# Sequence edits in a helical minibinder against a Neisseriales phage tail assembly protein

The target was a phage tail assembly protein from Neisseriales, possibly one domain of a longer chain.

Target sequence: MSKTIIVALENPVTRGQQEIKQVELRRPTVNTLKGTSLTDVLNMDVNALVVVLPRLTTPTLTQRDVQNMDPADLLALGQEVSAFLVPKSVVDQVKAEIGEKTEPTETTGSTKESAPA

The binder was a 70-residue minibinder whose two helices both faced the target.

Starting design: MTLEERIRAVEEEDKRINSKITDILMKNWGKGDYAPDTENDLKDDYRELLLVSRELLDLYRERRREEAAQ

Predicted structure:
């Protein structure tokens, strides 16, 4: 069950002359959570993400890389980690509802049956 | 409301929604299928999370743009 997601970083992580422009993110396991808690990861606590992201990314992000990461990129990575832990049926259904139709949220759309015209 | 105040407000909203989702996940961990009402609550909360997170992402982008311009 080695499912992975590719996440492009809007602000590449740099180490000397090397730039990391995207990472492959793996599904967490129980060993991933050592040193933090499932609750903190699910809450996307920054300190928890600093602990787990080095264990889940290829190329490997260091804890210092995560600590210095652009907040937008950290948010994107945290969202993908959380998505692994939410039931797949919920994730798929919500993304289908949102991904194709964003703002404004409209919920009262019964399809208008045309009156006989 | 300033950009920083708006970011802080949206960050609090994001945190609150994550906490609601976490509660549902932890209470149902290992129990199999969700009751329909619980699953609907989770879908509603997850939908709100994705929308709030998108807004937060846009605000972070705006802050970075403003800092570069100044």

The site posed a mixed chemical problem. Its centre was greasy, with target residues Leu38, Leu42, Leu75, Val86, Val90, Val94 and Ile98 exposed across several helices. Around them lay polar side chains (Asn43, Gln79, Gln93) and acids (Glu10, Asp70, Asp73, Glu97). A binder therefore had to cover nonpolar surface while still satisfying the polar and charged rim.

Structures and binding effects alike were computed by a structure prediction model, not measured. Each mutant was compared with the reference, the best design up to that point.

## 1. Edits at Ile17, Asn18 and Lys43

This mutant carried leucine in place of Ile17, alanine in place of Asn18 and leucine in place of Lys43, all on the binder. The combination was predicted to be deleterious, so the starting design remained the reference. Ile17 had no lasting target contact before or after, and residue 18 stayed against target Asn43. Lys43 had packed on Val90 and Val94 and hydrogen-bonded to Gln93; Leu43 packed on Val90 and Gln93. The lost hydrogen bond may have contributed, but the three edits cannot be separated.

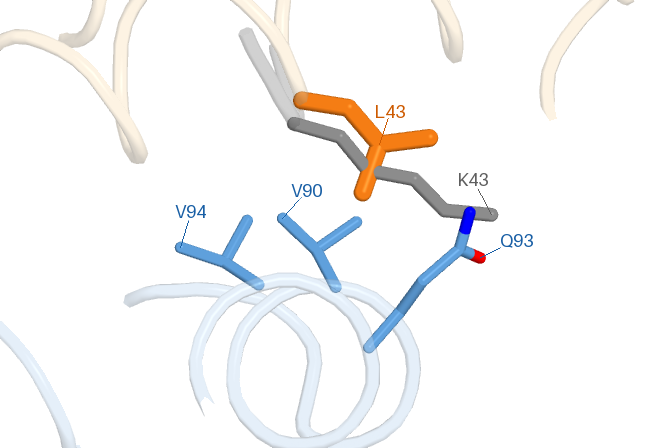
Leucine in place of binder Lys43 (old side chain gray, new one orange), with target residues Val90, Gln93 and Val94 in blue. Only one of the repeated predictions is pictured each time, with dashes for its possible hydrogen bonds; the discussion ignores those that don't recur across predictions.

## 2. Edits at Met26 and Tyr60

Glutamine in place of Met26 and tryptophan in place of Tyr60 were together predicted to be strongly deleterious, and the reference was kept. In the reference, Met26 on helix 1 covered target Leu38, while Tyr60 on helix 2 lay against Pro71, Ala72 and Leu75. The mutant complex was not modelled reliably enough for its contacts to be read. One plausible inference is that polar glutamine suited greasy Leu38 poorly; the effect of the larger tryptophan remains unknown.

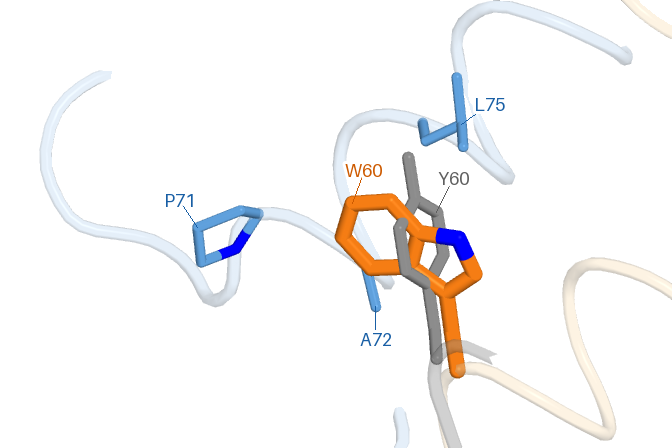
Tryptophan in place of binder Tyr60, with target residues Pro71, Ala72 and Leu75.

## 3. Edits at Leu49, Leu50 and Tyr60

Here phenylalanine replaced three helix 2 residues: Leu49, Leu50 and Tyr60. The mutant was predicted to be deleterious and was not carried forward. Phe49 gained packing on target Met44 and Ser82, where Leu49 had only grazed Gln79. Phe50 kept Ile98 but lost Gln79, and Phe60 held all three of tyrosine's neighbours. Elsewhere, the backbone hydrogen bond from Ser19 to Asn43 disappeared. The added bulk may have shifted the helices slightly, but the contacts do not settle the cause.

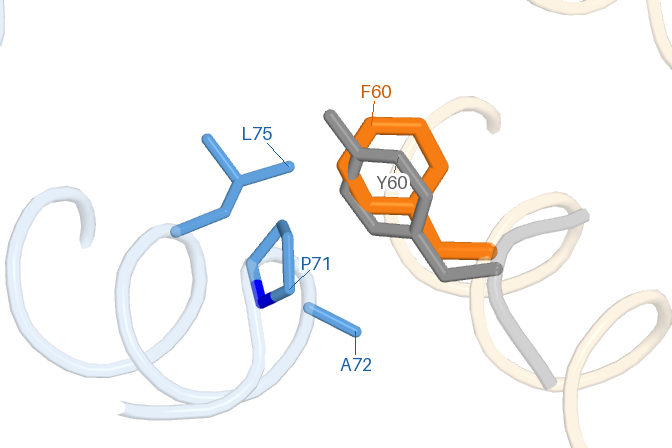
Phenylalanine in place of binder Tyr60, with target residues Pro71, Ala72 and Leu75.

## 4. Edits at Leu25, Lys43 and Leu49

The edits were lysine in place of Leu25, tyrosine in place of Lys43 and phenylalanine in place of Leu49. Their combined effect was predicted to be strongly deleterious, leaving the reference unchanged. Leu25, on helix 1, had packed on target Leu42 and Val86. No dependable arrangement was modelled for the mutant, so its new contacts are unknown. Placing a charged lysine against two nonpolar residues is a likely, though unisolated, part of the problem.

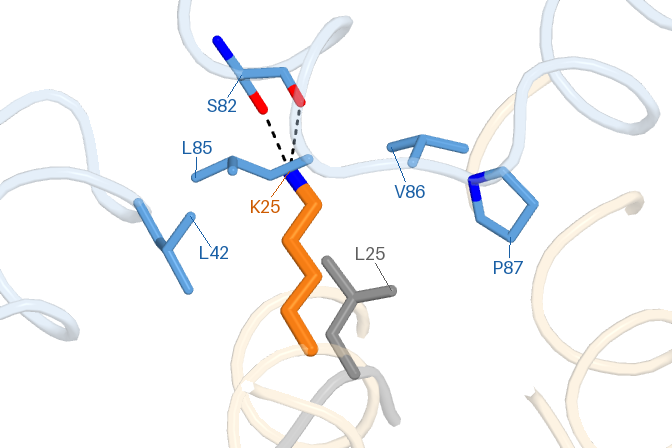
Lysine in place of binder Leu25, with target residues Leu42, Ser82, Leu85, Val86 and Pro87.

## 5. Edits at Lys43 and Leu57

Leucine in place of Lys43 returned, now paired with isoleucine in place of Leu57. This mutant was predicted to be beneficial and became the new reference. Leu43 again packed on target Val90 and Gln93, giving up lysine's hydrogen bond to Gln93. Ile57 kept Leu75 and exchanged Ala72 for Ala76, while the unedited Leu50 added packing on Val94. A nonpolar residue at 43 probably matched Val90 better than a charged one, although the pair does not show which edit helped.

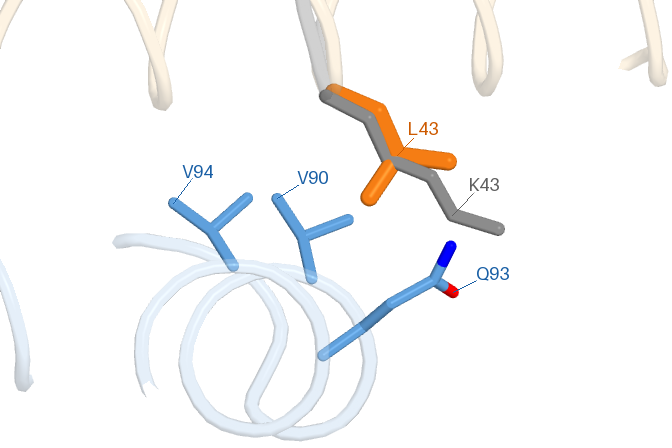
Leucine in place of binder Lys43, with target residues Val90, Gln93 and Val94.

## 6. Edits at Asn18 and Leu56

With aspartate in place of Asn18 and arginine in place of Leu56, the mutant was predicted to be deleterious; the reference stood. Both new side chains touched the same target residues as their predecessors, Asn43 and Leu75 respectively. Around them, however, Ser19 lost its backbone hydrogen bond to Asn43, Thr22 its packing on Asn43, and Met26 its packing on Leu42. Charged arginine was probably a poorer partner for nonpolar Leu75 than leucine had been.

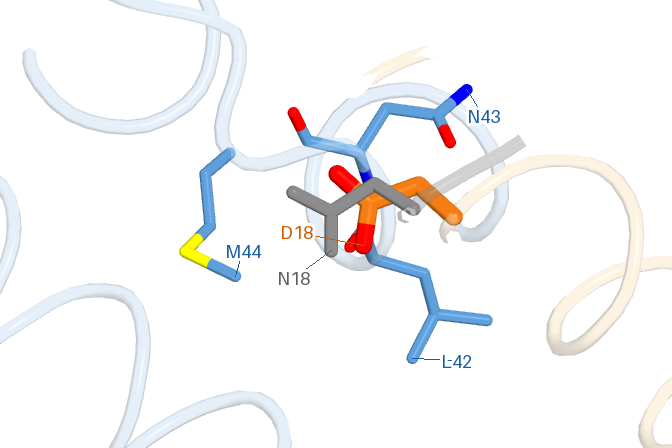
Aspartate in place of binder Asn18, with target residues Leu42, Asn43 and Met44.

## 7. Edits at Ser19, Ile21 and Leu25

Three helix 1 edits were combined: glutamine in place of Ser19, valine in place of Ile21 and valine in place of Leu25. Together they were predicted to be beneficial, and all three entered the reference. Gln19 formed a hydrogen bond to target Asn43, replacing the one made by the Ser19 backbone. Val21 touched Val86 lightly, whereas Val25 kept Leu42 but released Val86. Glutamine's longer polar side chain may have suited Asn43, but its share of the gain was not isolated.

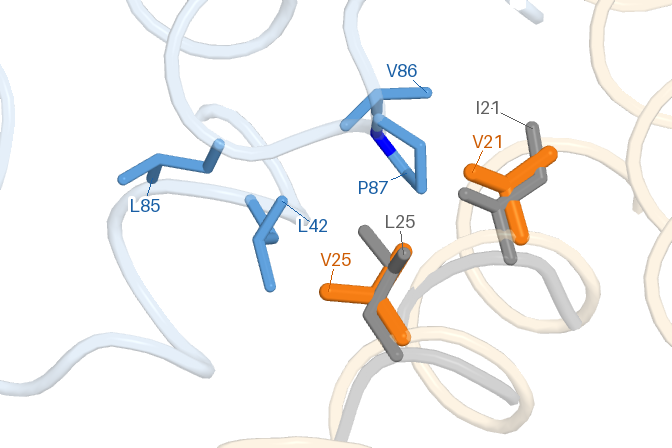
Valine in place of binder Leu25 and of Ile21, with target residues Leu42, Leu85, Val86 and Pro87.

## 8. Edits at Leu56 and Arg61

Glutamine in place of Leu56 and methionine in place of Arg61 were predicted to be deleterious as a pair, so neither was kept. Gln56 still packed on target Leu75. The larger change was at 61, where arginine had formed salt bridges with Glu10 and Asp73 and packed on Glu10 and Ala72; methionine retained only the packing on Glu10. Loss of a positive charge facing two acids is the likeliest explanation, with some doubt left by the edit at 56.

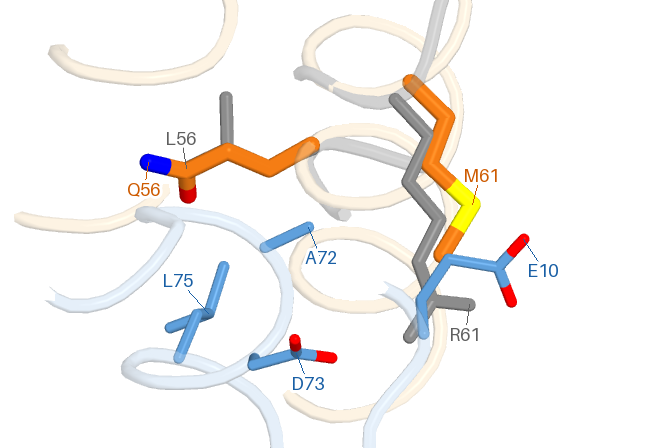
Methionine in place of binder Arg61 and glutamine in place of Leu56, with target residues Glu10, Ala72, Asp73 and Leu75.

## 9. Edits at Val21 and Leu51

This mutant had leucine in place of Val21 and phenylalanine in place of Leu51. It was predicted to be deleterious, and the reference did not change. Leu21 made the same light contact with target Val86 as valine. Leu51 had packed on Ile98, but Phe51 held no lasting target contact, even though the Gln19 backbone gained a hydrogen bond to Asn43. The bulkier aromatic ring perhaps did not fit where leucine had.

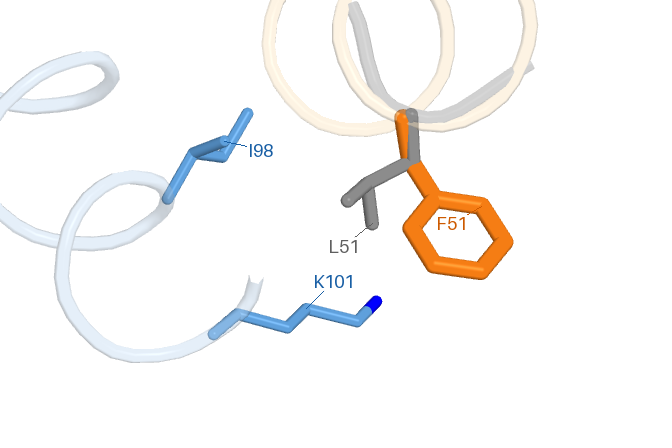
Phenylalanine in place of binder Leu51, with target residues Ile98 and Lys101.

## 10. Edits at Val25 and Leu49

Alanine in place of Val25 was combined with methionine in place of Leu49, and the result was predicted to be strongly deleterious. The reference was retained. Val25 had packed on target Leu42, while Ala25 only brushed Leu42 and Leu85. Met49 reached more residues than leucine, but all of them weakly. Thr22 also lost its hydrogen bond to Asn43, and Met26 its packing on Leu42. Alanine was probably too small to cover Leu42.

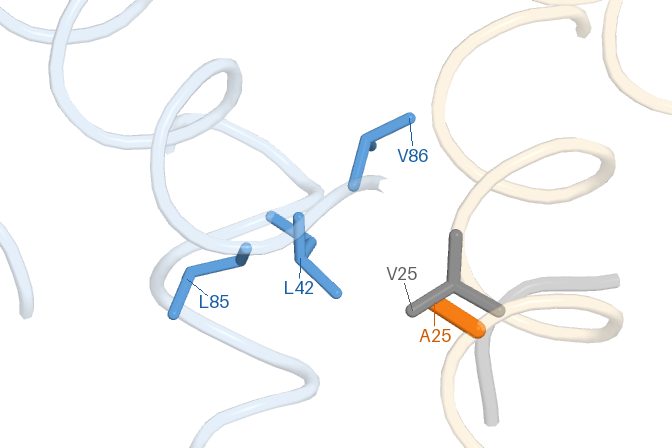
Alanine in place of binder Val25, with target residues Leu42, Leu85 and Val86.

## 11. Edits at Thr22, Met26 and Ile57

The edits were valine in place of Thr22, phenylalanine in place of Met26 and valine in place of Ile57. As a set they were predicted to be strongly deleterious and were dropped. Val22 lost threonine's hydrogen bond to target Asn43 and its packing on Thr39. Phe26 moved from Leu38 and Leu42 to Thr39, and Val57 kept Leu75 but not Ala76. Valine cannot make threonine's side-chain hydrogen bond, which may explain part of the decline.

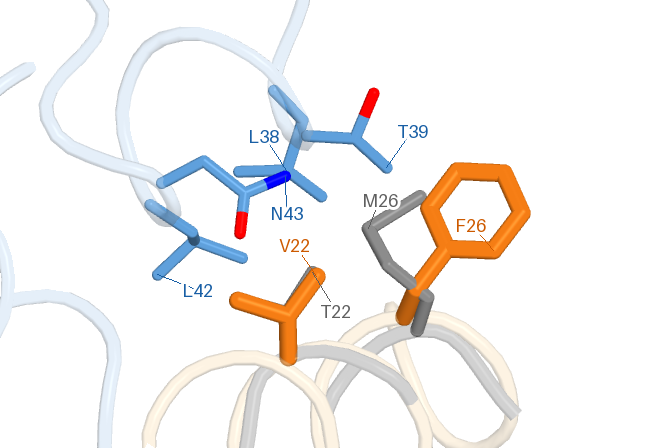
Valine in place of binder Thr22 and phenylalanine in place of Met26, with target residues Leu38, Thr39, Leu42 and Asn43.

## 12. Edits at Asn18 and Arg54

Alanine in place of Asn18 reappeared, this time beside asparagine in place of Arg54. The pair was predicted to be beneficial and became the reference. Ala18 still packed on target Asn43, and the neighbouring Gln19 backbone gained a hydrogen bond to that residue. Arg54 had only skimmed Ile98 and Thr102, whereas Asn54 hydrogen-bonded to Gln79. A compact polar side chain may have suited polar Gln79, though credit cannot be divided between the edits.

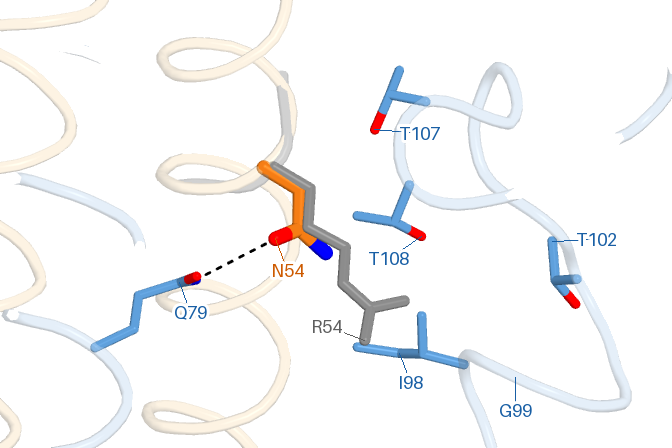
Asparagine in place of binder Arg54, with target residues Gln79, Ile98, Gly99, Thr102, Thr107 and Thr108.

## 13. Edits at Ser53, Asn54 and Asp58

Valine in place of Ser53, aspartate in place of Asn54 and alanine in place of Asp58 were predicted to be neutral overall, and the reference was left as it was. Val53 packed on target Leu75 and Gln79 more firmly than serine had. Asp54 lost the hydrogen bond to Gln79, and residue 58 had no lasting target contact in either form. The added nonpolar packing may have offset the lost hydrogen bond.

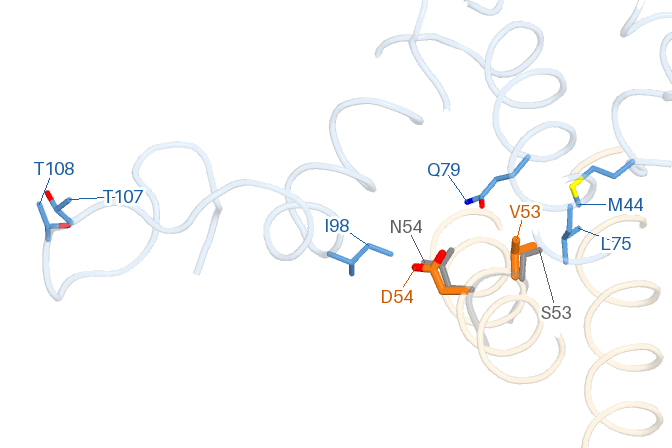
Valine in place of binder Ser53 and aspartate in place of Asn54, with target residues Met44, Leu75, Gln79, Ile98, Thr107 and Thr108.

## 14. Edits at Gln19, Ser53 and Arg63

With isoleucine in place of Gln19, glutamate in place of Ser53 and serine in place of Arg63, the mutant was predicted to be deleterious. It did not replace the reference. Ile19 lost both hydrogen bonds to target Asn43 and barely met it. Glu53 gained a hydrogen bond to Gln79, while Ser63 gave up arginine's faint contact with Pro71. A nonpolar side chain beside polar Asn43 was plausibly the main cost, but the edits were not tested apart.

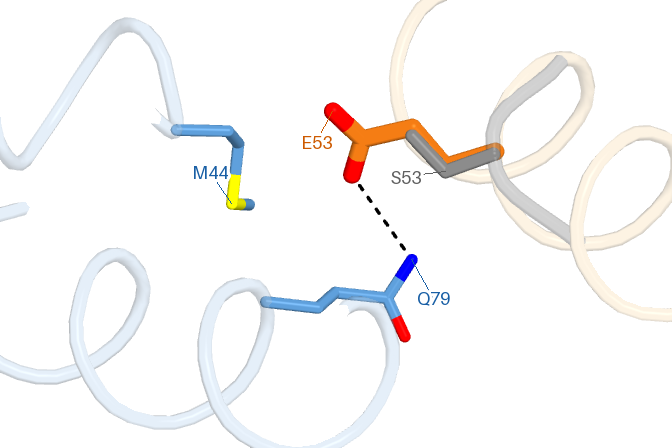
Glutamate in place of binder Ser53, with target residues Met44 and Gln79.

## 15. Edits at Thr22, Glu39 and Tyr60

Valine in place of Thr22 was tried again, together with aspartate in place of Glu39 and leucine in place of Tyr60. The mutant was predicted to be deleterious, and the reference held. Val22 kept its packing on target Thr39, Leu42 and Asn43 but again lacked the hydrogen bond to Asn43. Asp39 lost glutamate's light touch on Ser89 and Val90; Leu60 kept Pro71 and Ala72 but lost Leu75. Leucine's lack of an aromatic ring may have reduced coverage there.

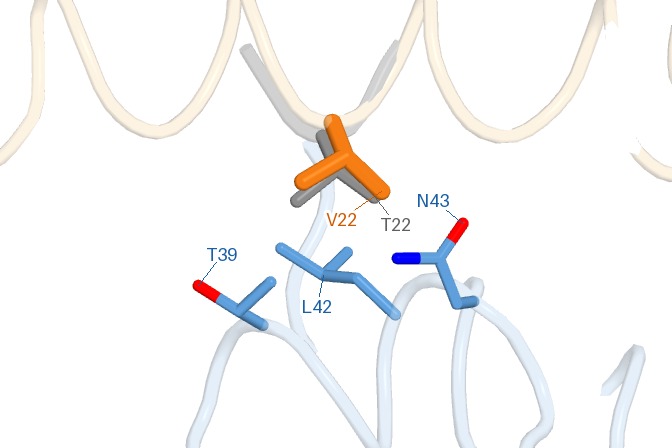
Valine in place of binder Thr22, with target residues Thr39, Leu42 and Asn43.

## 16. Edits at Leu50 and Ser53

Serine in place of Leu50 and asparagine in place of Ser53 were together predicted to be neutral, and the reference was not replaced. Leu50 had packed on target Gln79, Val94 and Ile98; Ser50 merely grazed them. Asn53 packed on Gln79, but Asn54 lost its hydrogen bond to the same residue. Glu39 gained one to Ser89. Small gains may have balanced the lost nonpolar packing, though the contacts do not prove it.

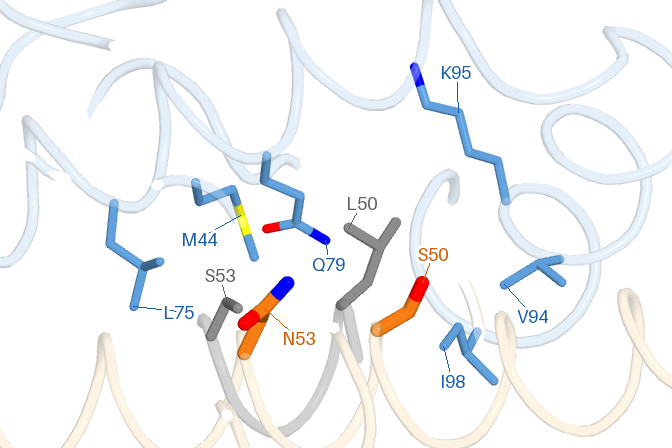
Serine in place of binder Leu50 and asparagine in place of Ser53, with target residues Met44, Leu75, Gln79, Val94, Lys95 and Ile98.

## The final design

The overall best was the reference set by the Ala18 and Asn54 mutant. It was predicted to be far better than the starting design.

Final design: MTLEERIRAVEEEDKRIAQKVTDIVMKNWGKGDYAPDTENDLLDDYRELLLVSNELIDLYRERRREEAAQ

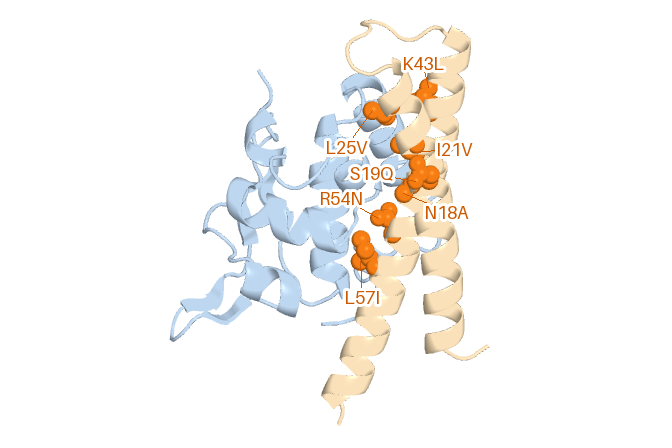
The whole final complex, with the target in pale blue, the binder in pale orange and the side chains that differ from the start as orange spheres.

## What this target wants from a binder

The predictions favored a nonpolar helix 1 face with polar contacts at Asn43. Val25 and Met26 covered target Leu42 and Leu38; mutants with lysine or alanine at 25, or glutamine or phenylalanine at 26, fared badly. Gln19 and Thr22 supplied hydrogen bonds to Asn43, and groups containing Ile19 or Val22 lost ground. Ala18 was accepted in the final design, although it also appeared in a losing combination.

On helix 2, they favored leucine at 43, 51 and 56, isoleucine at 57 and tyrosine at 60. Leu43 had one losing and one winning context, so its benefit depends on its companions or remains uncertain. Tryptophan, phenylalanine and leucine at 60 all occurred in losing groups, never alone. Arg61 suited acidic Glu10 and Asp73. Positions 50, 53 and 54 seemed more tolerant, since some changes there were neutral in combination.

Trp29, Tyr34, Leu42, Tyr46, Arg47 and Arg64 also contacted the target but were never edited, so their importance is inferred only from the model. The predictions advise against charge facing the greasy centre, loss of the Asn43 hydrogen bonds, and extra bulk at 49 or 51. Because most edits came in groups, these are leanings to test singly, not settled rules.